# Tuning a helical minibinder against a DUF6916 protein

The target was a bacterial DUF6916 domain-containing protein, or possibly one domain of it: MQFFRLDHFAGHLNETFRVEIDQMSTPFVLVEARPLPYQPVAGMVREPFSLLFRHESAVLFPQRTYTMRHDGVGEFGIFLVPIARDRDGFIYQALFN

The starting design was an 84-residue minibinder: MTFEELIEYLEERGLDEVFEVLIKVYKSAAKVKKEFPDDEQSKLMIKQAVNYMRNYLRIMAENTKSEKQLEAIKKFLEALKELE

Backbone model:
């Protein structure tokens, strides 16, 4: 119950999540939510999955744990890693085991 | 070896799903390096991605007894040097 599952996020594809950065509410759009076929750490958390969020900015936010909020999911800590870029911004990945 | 050769190596050994996260991150970082070669924020992203992948590979190595996976991890670590 204290951990998230893929179905907590899958219904919110293309919705805006808010990330607190320097006391500002910054928009991150959920652009992918999918299961992962393999997890490198042996653990009892089942159904690993990944999320991709897009933030439209030329400024990179470093990989770290951020506070994220969404009305349908709640408020939670999430470790985001910038893994991709397009012309308008960066794509951040979160892995859940 | 080149990244394309690494992918073929992994696919031939049935390891492409095991390395899926790493392949995706590497591909994306390589694309960013090619498309945004002079952008300082993109260079920082690539550096962070390499550190992320190196740590991911270290964790994989600590959690497997498969000689096949261990050899693939070594090859992936060598390929990371091409992004640096």

The site covered the target strand running from V81 to D86, neighbouring strand residues such as R34, F90 and L95, and loops around P37 and L60. The binder met it with helix 2, helix 3 and the loop between them. All structures and binding effects here were predicted by computation, and none is an experimental finding. Each design was made from the template, the best sequence up to that point, and compared with it. Mutations always refer to the binder.

## The helices and their connecting loop

E17F+V25Q was predicted to be very harmful. In helix 2, E17 had rested against target P37 and V25 against target I83, but the mutant could not be placed reliably. A polar amide beside isoleucine may have been costly, although the two mutations were not separated.

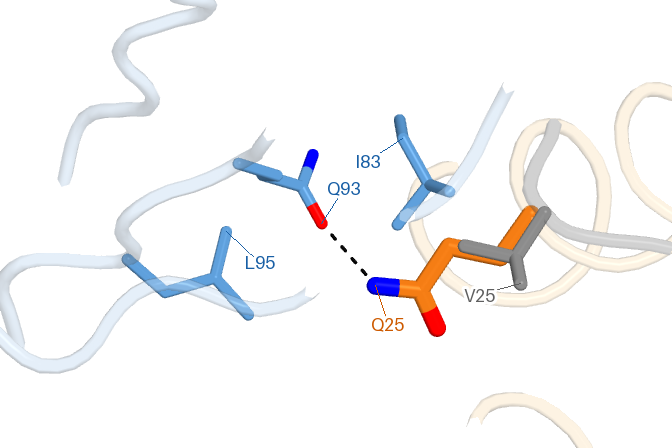
Binder mutation V25Q near target I83, Q93 and L95, with the old side chain gray, the new one orange and target residues blue. These views use one predicted model apiece and draw its polar contacts as dashes; the text counts only contacts that most of the models share.

V25T+M45E was far inferior by the score, and its binding position was uncertain. M45, on helix 3, had lain among target L60, P82, I83, A84 and F90. Burying a carboxylate in that nonpolar patch would be expensive, and threonine also brought a hydroxyl toward target I83.

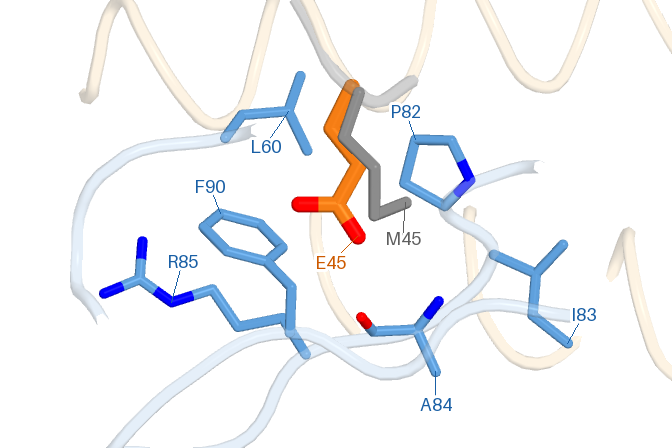
M45E laid onto the earlier design's pose, with target L60, P82, I83, A84, R85 and F90.

The triple mutation V18F+F36R+M60V was also predicted to do great harm. The original residues had touched target Y38, R85 and P40, respectively, and no dependable arrangement replaced those contacts. An arginine in the binder loop might have repelled target R85, but either helix mutation could have contributed.

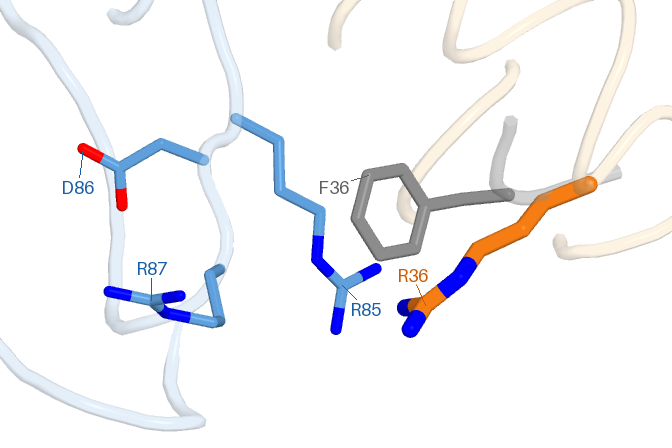
F36R beside target R85, D86 and R87.

## The flanks near target L60 and R85

L44E, on helix 3, was far superior by the score and became the template. Glutamate lay against target L60 as leucine had, presumably through its methylene groups. One turn away, binder Q48 gained contact with target P62 and a hydrogen bond from its own backbone to target Q63. The benefit may have come from better seating of the helix on this loop, since the new charge showed no salt-bridge partner.

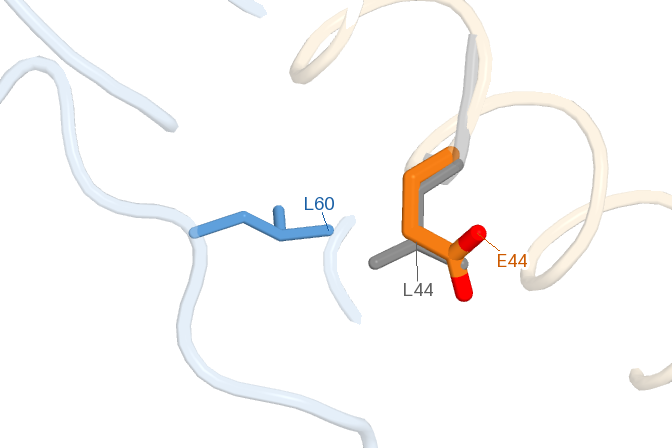
L44E next to target L60.

E20L+A29F was predicted to be strongly harmful, leaving no trustworthy model of the complex. In helix 2, E20 had formed a salt bridge with target R34 and touched target P37, while A29 had only grazed target I83. Leucine could not supply the charge, and phenylalanine may have been too large for the alanine's space.

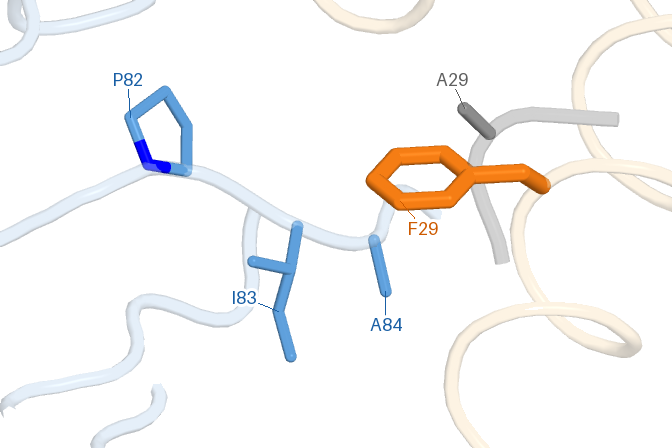
A29F near target P82, I83 and A84.

By the score, A29K+D39Y+Q41L was far inferior, again without a reliable placement. Binder D39 had paired with target R85, and binder Q41 had hydrogen-bonded to the backbone of target L60 while touching L60 and F90. Tyrosine lacked the charge and leucine the amide, while lysine put a long, charged chain near target I83. Any of these could have mattered.

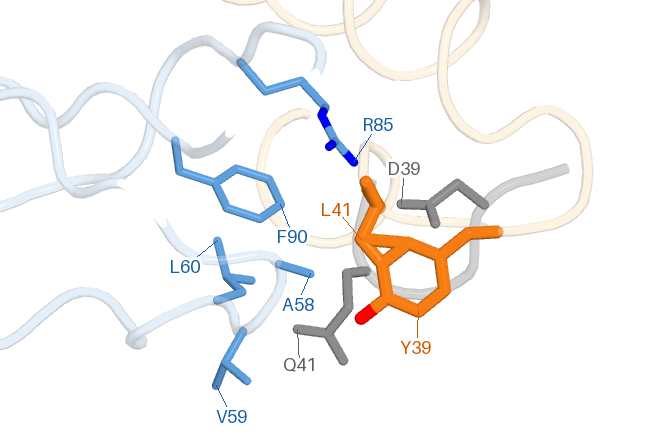
Q41L and D39Y laid onto the earlier design's pose, with target A58, V59, L60, R85 and F90.

E17Y+F36Y was predicted to be helpful and was carried forward alongside L44E. Y17 kept the contact with target P37, and aromatic rings often sit well on proline. In the binder loop, F36 had leaned on target R85 and D86. Y36 stayed against R85 and added hydrogen bonds to the backbone of target D86 and R87. These offered a plausible explanation, though neither mutation was tested alone.

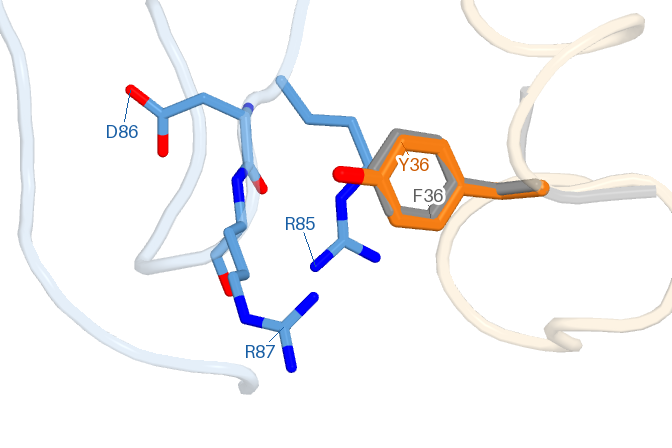
F36Y with target R85, D86 and R87.

## Along the central strand and the Q63 loop

The prediction for S28W+A49F+M60W was one of severe harm, and the binder found no convincing position. S28 had hydrogen-bonded to the backbone of target I83 and touched target A84. Binder A49 had just reached target Q63 and P82, and M60 had no consistent partner in this template. Large rings at the small positions 28 and 49 may have held the helices off the strand.

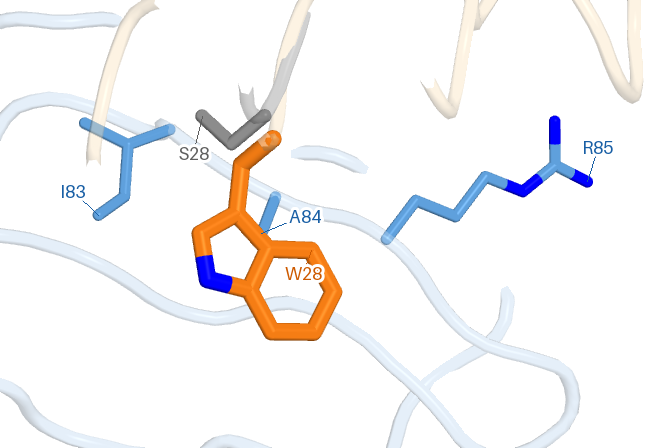
S28W beside target I83, A84 and R85.

A29V was predicted to be harmless, scoring about level with the template, and was not kept. Valine brushed target I83 as lightly as alanine had, while binder S28 lost its contact with target A84. The position apparently had room for a modest increase in size but gained little from it.

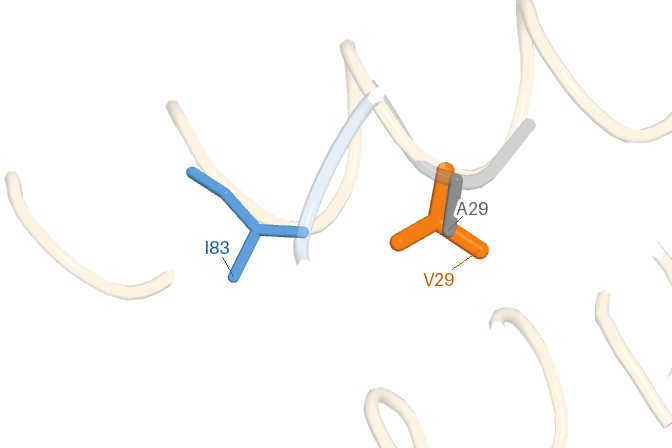
A29V near target I83.

Y17F+Y36F+E44A proved far inferior by the score. F17 only skimmed target P37 and Y38, and A44 hardly reached target L60. F36 lay against target R85, D86 and R87 but, without a hydroxyl, made none of the tyrosine's backbone hydrogen bonds. Contacts thus weakened in separate parts of the site, and the loss could not be assigned to one.

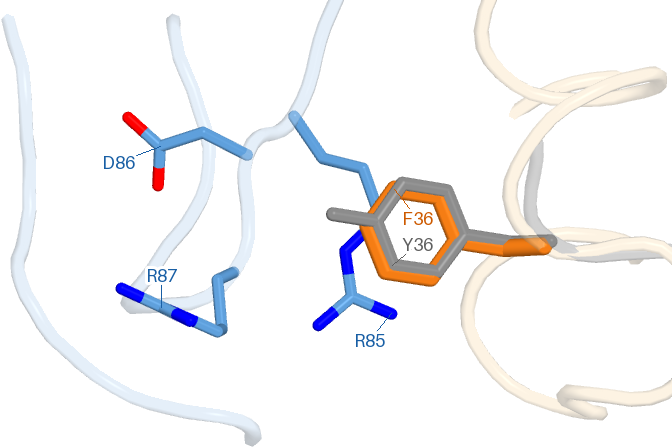
Y36F with target R85, D86 and R87.

M45F+I59L, both on helix 3, was predicted to be harmful. F45 touched the same target residues as methionine, and position 59 went from grazing target V41 to resting on target P40. Binder K24 and M60 gained contacts with target I83 and Y38, respectively. However, binder E20 left target P37, binder V32 left target A84, and Y36 lost its hydrogen bond to target D86. The rigid ring may have shifted the whole binder where flexible methionine had adapted, although I59L could also have been responsible.

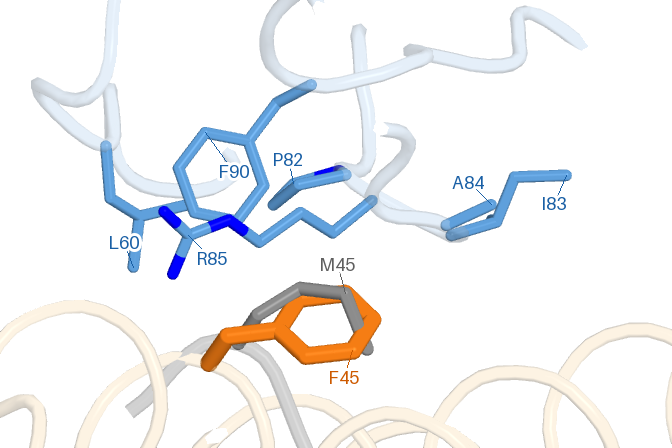
M45F among target L60, P82, I83, A84, R85 and F90.

On its own, Q48A was far inferior by the score. Glutamine had lain against target P62 and P82, with hydrogen bonds to both the side chain and backbone of target Q63. Alanine retained only a faint touch on Q63. Farther away, binder V32 lost target A84, and Y36 lost its bonds to target D86 and R87. This suggested that Q48 helped position the binder well beyond its own neighbourhood.

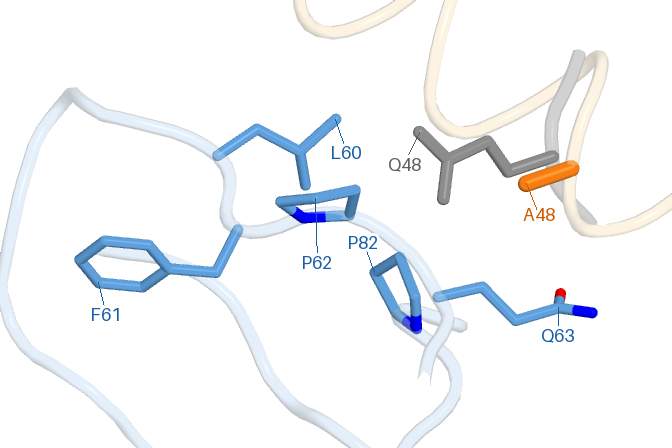
Q48A with target L60, F61, P62, Q63 and P82.

A29V+A49S+Y56H was predicted to be very harmful. S49 gained a hydrogen bond to the backbone of target P82, while V29 and H56 stayed at the fringe of target I83 and L95, like their predecessors. Binder Y17 lost target P37, and binder S28 lost target A84. Since A29V alone had been harmless, suspicion fell on the helix 3 mutations or the combination, but the contacts did not explain so large a drop.

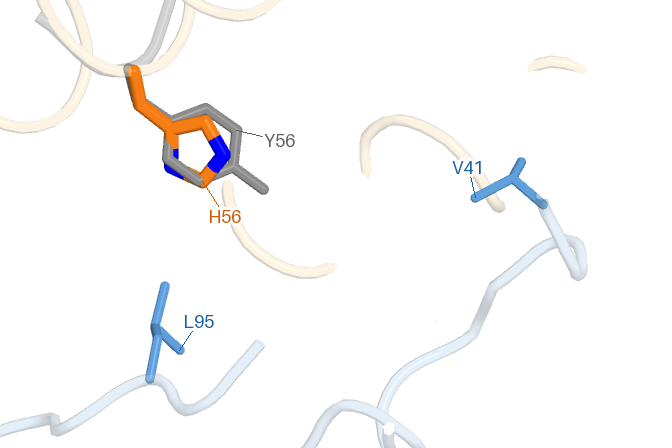
Y56H near target V41 and L95.

## Across the site from target Y38 to R85

In helix 2, V18M+V21F was inferior by the score. M18 reached target Y38, which valine had not consistently touched in this template. F21 kept the contacts with target L36 and L95 and extended to Q93. Meanwhile binder Y17 came off target P37 and binder S28 off target A84. The added bulk may have lifted the helix, trading established contacts for new ones.

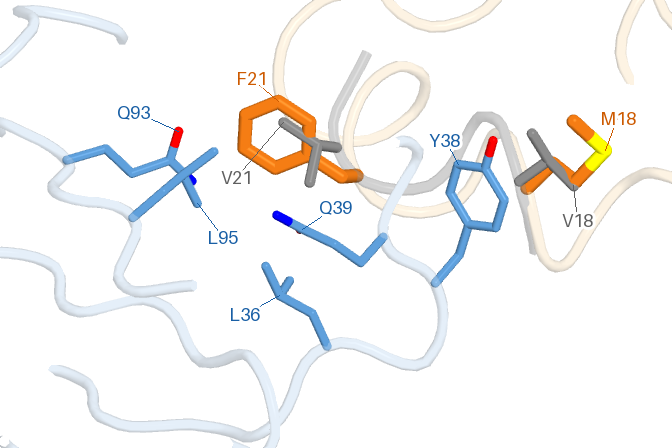
V21F and V18M with target L36, Y38, Q39, Q93 and L95.

Although chemically conservative, V32L+E44D was predicted to be strongly harmful, and its placement was unresolved. V32 had fitted against target A84 and R85, and E44 against target L60. Leucine may have crowded the strand, while aspartate offered less nonpolar surface and is less favourable in a helix.

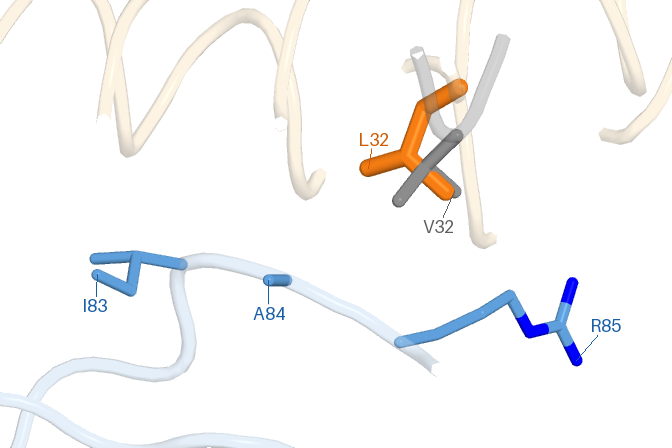
V32L beside target I83, A84 and R85.

E44L+Y52K came out far inferior by the score and gave no credible complex. Before these helix 3 mutations, E44 had contacted target L60 and Y52 had covered target V81. Restoring leucine reversed a large predicted gain, so the cost of putting lysine by that nonpolar strand residue could not be judged separately.

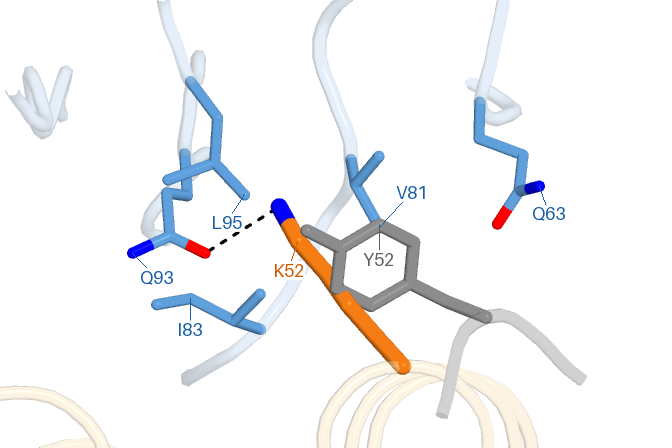
Y52K with target Q63, V81, I83, Q93 and L95.

V18L+A29V+Y36W was superior by the score and became the template. L18 made the contact with target Y38 that valine had lacked, and binder M60 joined it there. V29 still only brushed target I83. W36 lay against target R85 and D86 without the tyrosine's backbone hydrogen bonds, so those bonds were dispensable in this combination. Given that A29V alone had changed little, the gain probably came from better coverage of Y38, the broader ring against R85, or both.

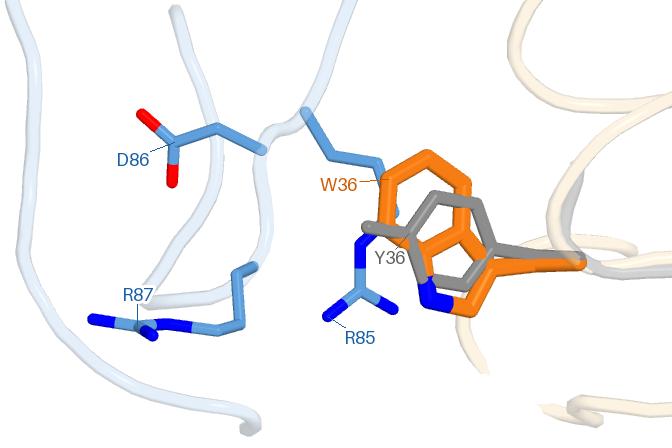
Y36W with target R85, D86 and R87.

## What this target wants from a binder

The best design carried E17Y+V18L+A29V+F36W+L44E. It was far superior to the start by the score, and its interface was predicted with confidence: MTFEELIEYLEERGLDYLFEVLIKVYKSVAKVKKEWPDDEQSKEMIKQAVNYMRNYLRIMAENTKSEKQLEAIKKFLEALKELE

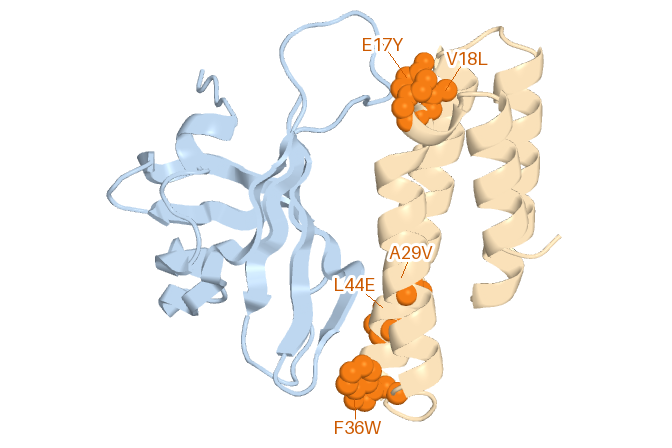
The whole final complex, with the target pale blue, the binder pale orange and side chains that differ from the start as orange spheres.

The predictions favored a closely fitted nonpolar centre: binder M45 between target L60, F90 and the P82–A84 stretch, valines at binder positions 21, 25 and 32, and small residues at 28, 29 and 49. Larger side chains suited the rim, with binder Y17 and L18 at target P37 and Y38, and tyrosine or tryptophan at binder 36 against target R85. Binder Y52, Y56, I59 and M60 covered the patch spanning target V81, L95 and P40.

The clearest evidence, from single mutations, favored glutamate over leucine at binder 44 and glutamine over alanine at 48, both facing the target's L60–Q63 loop. The best model also retained salt bridges from binder E20 to target R34 and binder D39 to target R85, plus hydrogen bonds from binder S28 and Q41 to the target backbone.

The predictions argued against polar or charged groups in the nonpolar centre, large rings close to the central strand, a positive charge facing target R85, and removal of those polar anchors. These cautions rested mostly on combined mutations, so they were less certain for any one position.